# Tuning a nanobody against a Rhizobium protease

The target is a DUF922 domain-containing Zn-dependent protease from Rhizobium.

Target sequence: MSRTVLALTFALVAASPLGAQEAGGWKPTEKIERYAISGQSELDLYKSIGDKGPMVHGGKVRAIAYTDFKLTWTRRYENDASGGCRIAENTPNVTIIYRVPKPAGRLTPSVKARWDTFEAGIETHERQHGRFIMEMVRRMVAETSGLSAANDPSCKKVRAELTRRLGAAFKEKSGKDAAFDKAEMGDGGTVRRLVMTFVYGDQILR

Starting nanobody, numbered sequentially along the chain: DVQLVESGGGLVQPGGSLRLSCAASESVKNLAVVAWYRQGPGEQRELVAVILRLIGPDYADSVKGRFTISRDNAKNMVYLLMSNLRPEDTAVYYCNRYDSSPWGQGTQVTVSS

Here is the predicted structure of the unmutated complex.
């Protein structure tokens, strides 16, 4: 029983959904937002992605898909008798938002099969960004829960240090996002191959 | 309909360079895909280089490192800069959006040994 469960555990690791409860009792939510694209052929669908895809990097770059998040906190601060301050309650509320393309019209069976393969590959890529967000939030919880300072009756010292630690976690996550996208869009990268295969099949890669 | 017209071919010695031009009837900035193909004597037409709007250029292995595809939005041109040319690069070169009709007349490149 345990050996068979371990084999199924390998499949669950690959599909480790963001709905699993975290240490500390918080649970992320996921949301899929689809933007409509038009066209009947692979080329027309690809063109429509380039016309309608999400704008990133301050509106300068259009992307095929995008992973965003909303993060809020339930926090409570406590002073002690000595005038110190600590974070007594520190629970994140995180929603991960995947923005992905969806063909508005019907596709022939052959175009639909190629679209479904492309979409699955793009979704796999975006879910890695979701995992980076979860790593960031776990780091934020670990590094800010119970944070305290002496001589802090207004909790200004704790709040300043909290802000610094949240910022460092966000910076680390942003670096991982950038490195992953660079590798996947670069020479030999998975997203590059997905696009080439969708638009041209195996033509240029052979 | 986008019309693409090839030019810039010629006779060159091995190791030489040429730049091919592809004139477009609409802004090349808005073209999702523009590609260069070639067809050698007795050969099928093969994809050589492509620019895809969202991921940029890509190349056949046989020309990677020697050929460069680029885009000039102001002139509505796509270029293929061919360096270190070899006799096996001898072909008629075509510019096309997708491996489909209509094809232009192409531009002949001949690399004589």
């Amino acid at each position: 029983m345990s050996r068979t469960v371990l084999a199924l555990t390998f499949a669950l690791v690959a599909a480790s959904p963001l709905g699993a409860q975290e240490a500390g009792g918080w649970k992320p939510t996921e949301k899929i937002e689809r933007y409509a694209i038009s066209g009947q052929s692979e080329l027309d669908l690809y063109k429509s992605i380039g016309d309608k895809g999400p704008m990133v990097h301050g509106g300068k770059v259009r992307a095929i898909a995008y992973t965003d998040f909303k993060l809020t906190w339930t926090r409570r601060y406590e002073n002690d008798a000595s005038g110190g301050c600590r974070i007594a309650e520190n629970t994140p509320n995180v929603t991960i938002i995947y923005r992905v393309p969806k063909p508005a019209g019907r596709l022939t069976p052959s175009v639909k099969a190629r679209w479904d393969t492309f979409e699955a590959g793009i979704e796999t890529h975006e879910r890695q960004h979701g995992r980076f967000i979860m790593e960031m939030v776990r780091r934020m919880v670990a590094e800010t829960s119970g944070l305290s300072a002496a001589n802090d009756p207004s909790c200004k010292k704790v709040r300043a240090e909290l802000t610094r630690r949240l910022g460092a976690a966000f910076k680390e996550k942003s670096g991982k996002d950038a490195a992953f996208d660079k590798a996947e869009m670069g020479d030999g990268g998975t997203v590059r191959r997905l696009v080439m295969t969708f638009v041209y099949g195996d033509q240029i890669l052979r | 309909d986008v019309q693409l017209v090839e030019s810039g071919g010629g006779l060159v010695q091995p190791g030489g360079s040429l730049r091919l031009s592809c004139a477009a009837s609409e802004s090349v900035k808005n073209l999702a895909v523009v590609a260069w193909y070639r067809q050698g004597p007795g050969e099928q037409r093969e994809l050589v280089a492509v620019i895809l709007r969202l991921i940029g250029p890509d190349y056949a292995d046989s020309v990677k490192g020697r050929f460069t595809i680029s885009r000039d939005n102001a002139k509505n041109m796509v270029y293929l800069l061919m360096s270190n040319l070899r006799p096996e690069d001898t072909a008629v070169y075509y510019c096309n959006r997708y491996d489909s009709s209509p094809w232009g007349q192409g531009t002949q490149v001949t690399v004589s040994s």

All structures and binding effects here are predicted by computation, not measured in a lab.

## CDR1 and CDR2 around target Y46

The first trial swaps A to R at position 32, which is predicted to leave the nanobody a much weaker binder. In the parent, the best design so far, this CDR1 alanine rests against target Y46 and K47. With arginine, no reliable binding arrangement emerges, perhaps because a long, positive side chain sits badly beside that lysine.

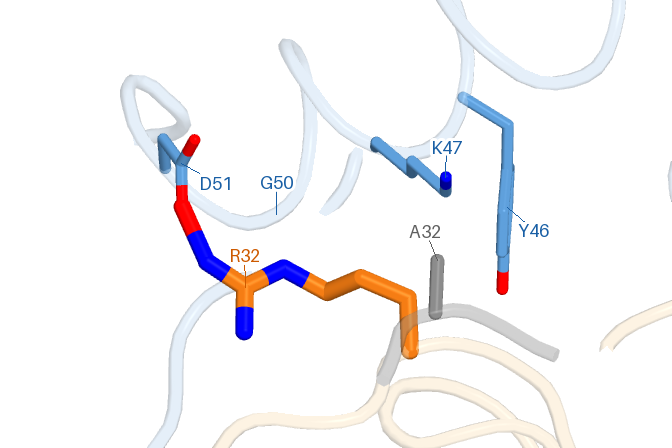
A to R at position 32 near target Y46 and K47, with the old side chain gray, the new one orange and target residues blue. Each close-up shows one of several predicted models, with close polar atoms joined by dashes; the description keeps to bonds found in a majority of the models.

For L to Y at position 54, the computed verdict is strongly unfavorable. This CDR2 leucine nestles among target Y46, I49, G50 and I64, and its backbone hydrogen-bonds to Y46. The variant cannot be placed with confidence, suggesting that the niche does not suit a broad, polar-tipped ring.

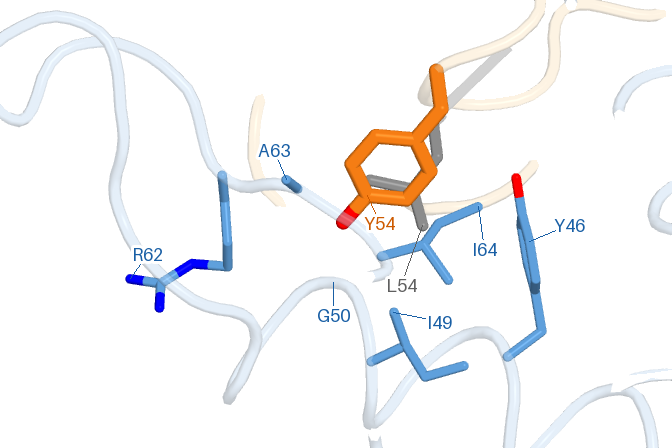
L to Y at position 54, among target Y46, I49, G50 and I64.

## The flanks of the loops

P to L at position 57 seems to diminish predicted affinity. The proline's only contact is a backbone hydrogen bond to target R192, and the variant's placement is uncertain. Leucine could in principle make that bond too, so the contacts leave the loss unexplained.

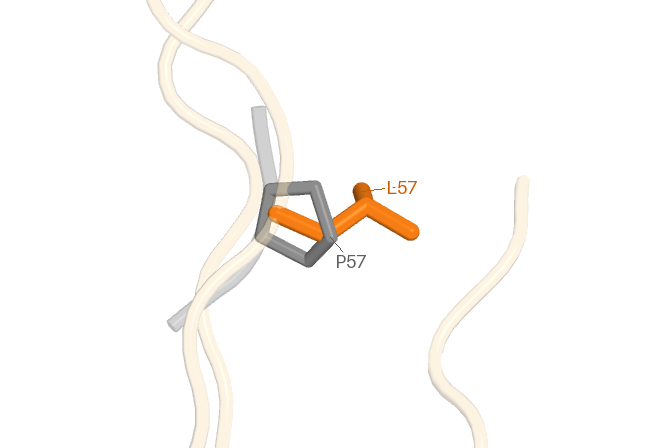
P to L at position 57, with no target residue near enough to show.

Y to F at position 59 weakens modelled binding. The tyrosine has no lasting contact with the target, yet removing its hydroxyl leaves no dependable docking. It may support the nanobody's own structure.

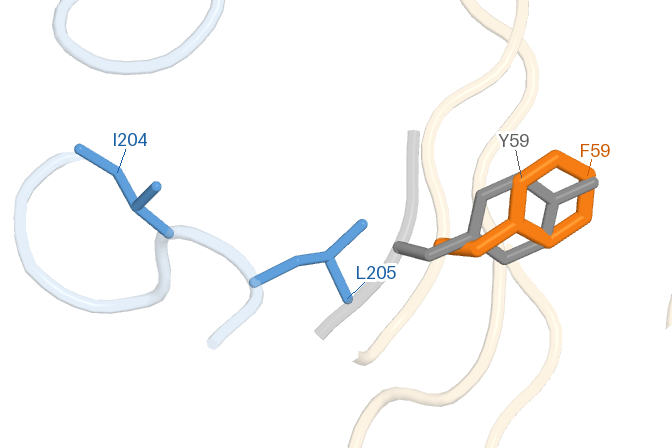
Y to F at position 59, with target I204 and L205.

A to K at position 35 appears detrimental to predicted binding. The alanine only grazes target Y200, and the lysine variant finds no convincing fit. Burying a charge beside that ring could be costly.

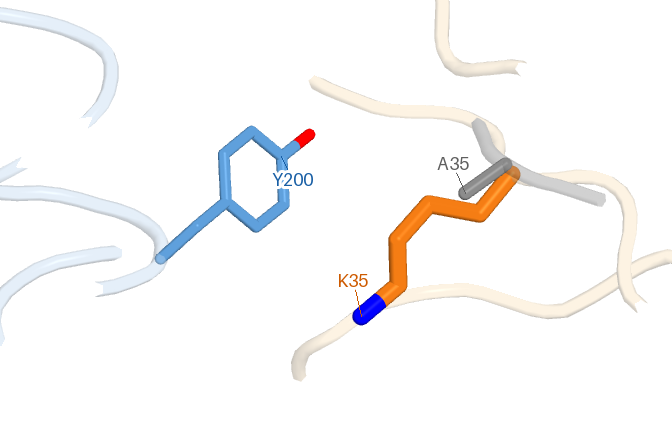
A to K at position 35, beside target Y200.

## CDR2 across the target's helices

Swapping I to F at position 55 is expected to make a far weaker binder. The isoleucine lies against target M185, R192, V195 and M196, with a backbone hydrogen bond to R192. Phenylalanine yields no trustworthy complex, so this largely greasy patch probably selects for shape as well as hydrophobicity.

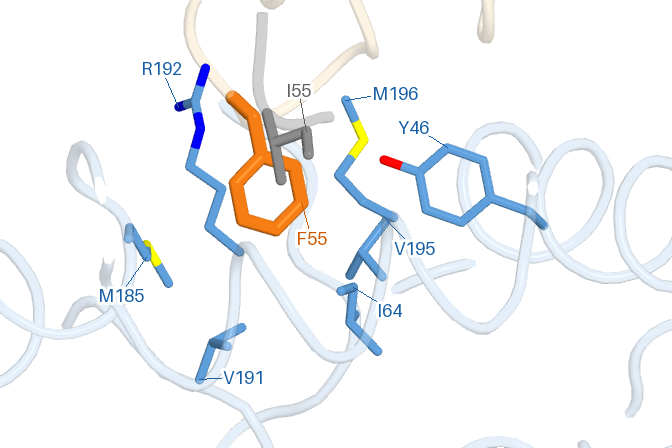
I to F at position 55, among target M185, R192, V195 and M196.

The next trial pairs L to N at position 54 with I to F at position 55, and the prediction is strongly unfavorable. Both aliphatic side chains that grip the target here are replaced, and the binding mode becomes uncertain. Since the phenylalanine is damaging alone, the asparagine's share is unknown.

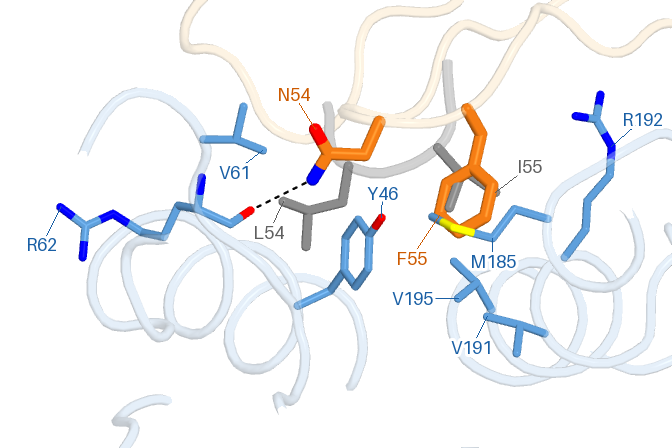
L to N at position 54 and I to F at position 55, near target Y46, R62, M185 and R192.

Together, R to I at position 53 and D to T at position 58 seem to enhance predicted affinity greatly. The arginine forms a salt bridge with target D51 and a hydrogen bond to the backbone of target K47. Isoleucine gives these up, still touches target G50, and lies against target Y46. Its backbone now bonds to Y46 in place of binder L54, which gains contact with target R62.

At position 58, aspartate pairs with target R192 but sits near the like charge of target D187. Threonine hydrogen-bonds to R192 and touches target M196. Better packing and less repulsion may both help, though the trial cannot separate them. Both swaps enter the parent.

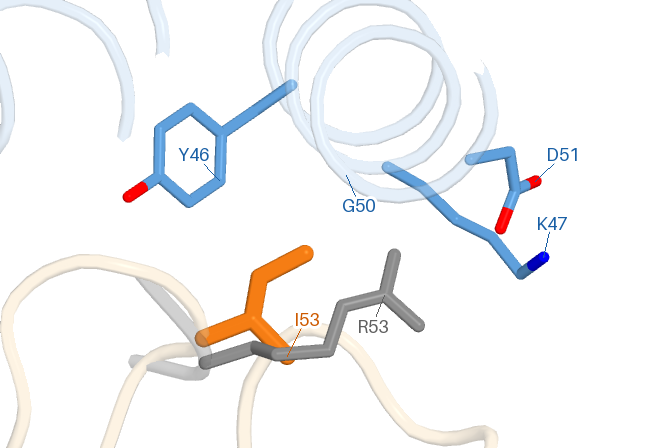
R to I at position 53, with target Y46, K47, G50 and D51.

Combining I to V at position 55 with P to I at position 57 sharply weakens computed binding. Valine keeps target V195 but loses M185 and R192, while position 57 retains its backbone bond. That points toward the shorter side chain at 55, without isolating it.

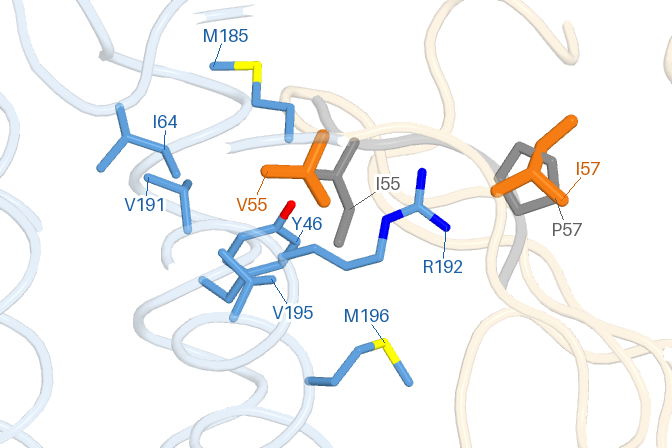
I to V at position 55 and P to I at position 57, with target M185, R192 and V195.

## CDR3 beside target L43 and Y200

R to I at position 97 appears harmful to modelled binding. The arginine's backbone hydrogen-bonds to target Y200, whereas isoleucine holds no stable contact. The branched side chain may shift the loop out of register.

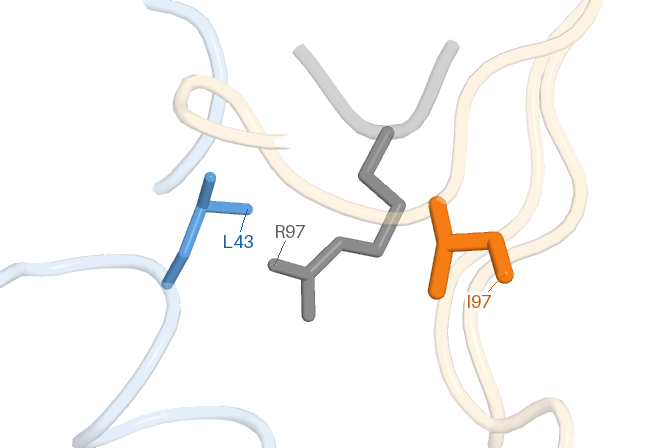
R to I at position 97, near target L43.

Swapping Y to T at position 98 is predicted to give a stronger binder. Both residues touch target L43 and Y200, but with threonine, binder V33 reaches target Y46, binder A35 meets target Y200, and binder Y37 hydrogen-bonds to target Q203. The smaller residue may let its neighbors settle closer, and it is carried forward.

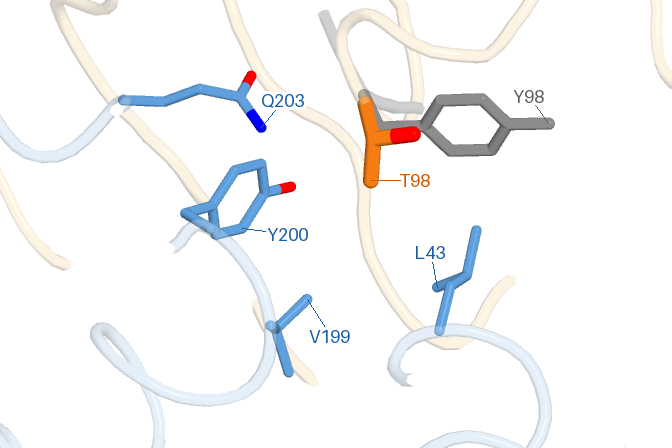
Y to T at position 98, with target L43, V199, Y200 and Q203.

## CDR1 and the edges of the site

For N to Y at position 30 plus T to E at position 58, the computed call is strongly unfavorable. The asparagine only brushes target K47, while the threonine engages target R192 and M196. The variant has no clear placement. Restoring negative charge near target D187 might hurt, but either swap could be responsible.

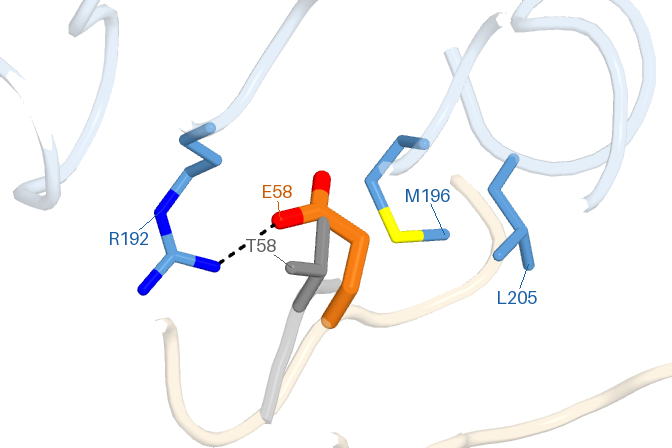
T to E at position 58, near target R192 and M196.

A to F at position 35 seems to cut predicted affinity severely. The ring keeps alanine's contact with target Y200 and adds target L43. However, binder V33 loses Y200, and binder Y37 and L47 lose target Q203. The extra bulk may prop the surfaces apart.

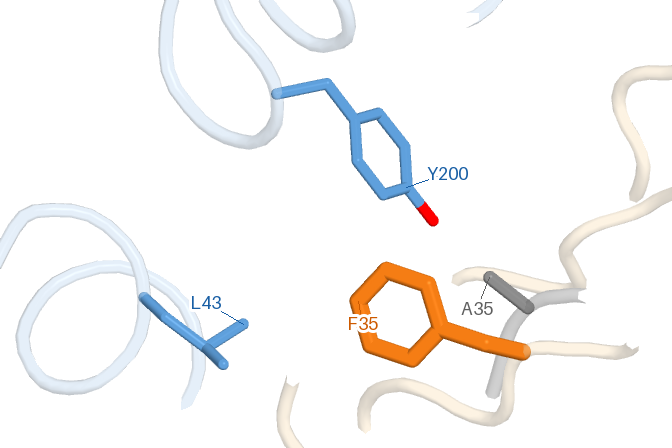
A to F at position 35, beside target L43 and Y200.

V to G at position 33 improves modelled binding. Valine presses against target L43, Y46 and Y200, while glycine merely skims L43 and Y200. Some other contacts go too, but binder A32, L47 and V50 gain target L43, I204 and M196, respectively. Removing the side chain may allow better overall seating, and the swap joins the parent.

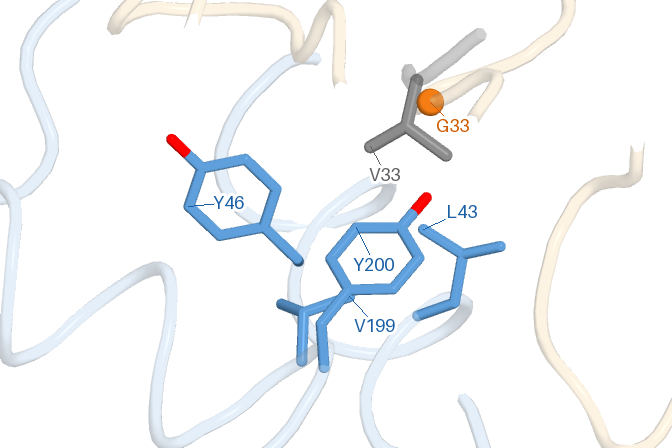
V to G at position 33, with target L43, Y46 and Y200.

## CDR2 between target R192 and Y46

P to Y at position 57 appears inconsequential for predicted binding. The backbone bond to target R192 persists, and the ring adds no contact of its own. Proline is evidently not essential in this parent, though it stays.

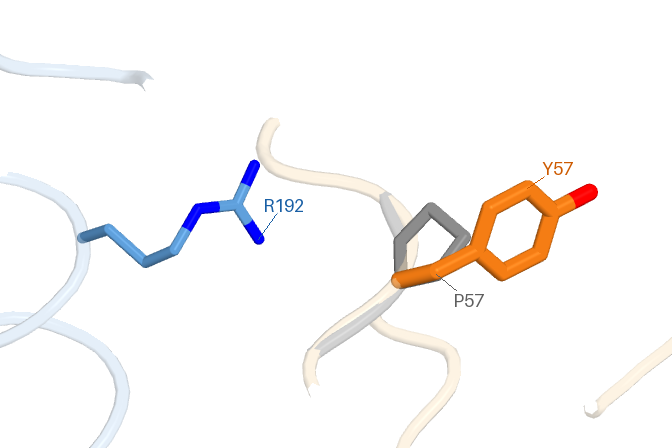
P to Y at position 57, beside target R192.

Swapping I to V at position 53 is expected to leave about as good a binder. Valine keeps both the packing and the backbone bond with target Y46, so the extra carbon seems dispensable. The parent keeps isoleucine.

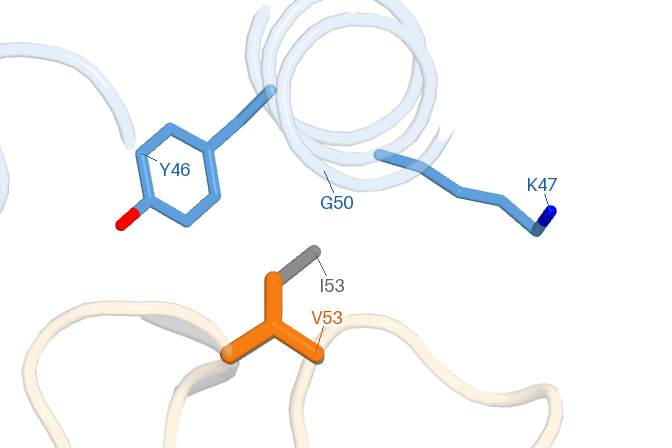
I to V at position 53, with target Y46, K47 and G50.

For L to M at position 52, the prediction is neutral. Methionine preserves leucine's contacts with target Y46 and Y200 and adds target V195 and V199. The cost of ordering a more flexible chain may offset that reach, and the parent is unchanged.

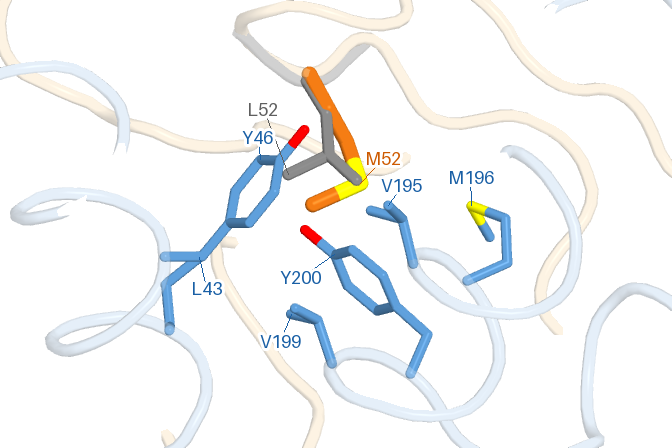
L to M at position 52, among target Y46, V195, V199 and Y200.

## The interface as a whole

The best design carries V to G at position 33, R to I at position 53, D to T at position 58 and Y to T at position 98. It is predicted to bind far better than the start, with a confidently modelled interface.

Final sequence: DVQLVESGGGLVQPGGSLRLSCAASESVKNLAGVAWYRQGPGEQRELVAVILILIGPTYADSVKGRFTISRDNAKNMVYLLMSNLRPEDTAVYYCNRTDSSPWGQGTQVTVSS

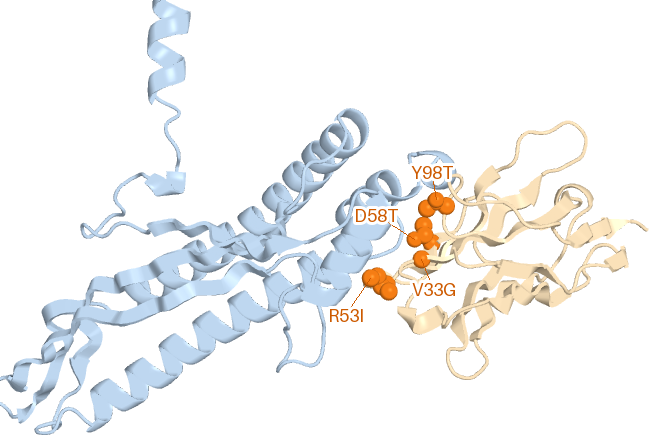
The final complex, with the target pale blue, the binder pale orange and side chains that differ from the start as orange spheres.

The predictions favor an aliphatic stretch at binder positions 52 to 55, covering the target from Y46 to M185 and V195. Positions 52 and 53 tolerate conservative swaps, whereas every design that replaces L54 or I55 fares much worse. Framework L47 and CDR2 V50 add hydrophobic contact with target Y200.

Polar links surround this core. Target R192 bonds to the binder's backbone at 55 and 57 and to neutral T58, a residue introduced only alongside I53. Binder K64 pairs with target D187, and binder R97 engages target D44 and Y200.

Facing target L43 and Y200, the predictions favor small binder residues: alanine at 32 and 35, glycine at 33 and threonine at 98. They disfavor long positive side chains at 32 and 35, and aromatic rings at 35, 54 and 55, even when a ring makes a new contact.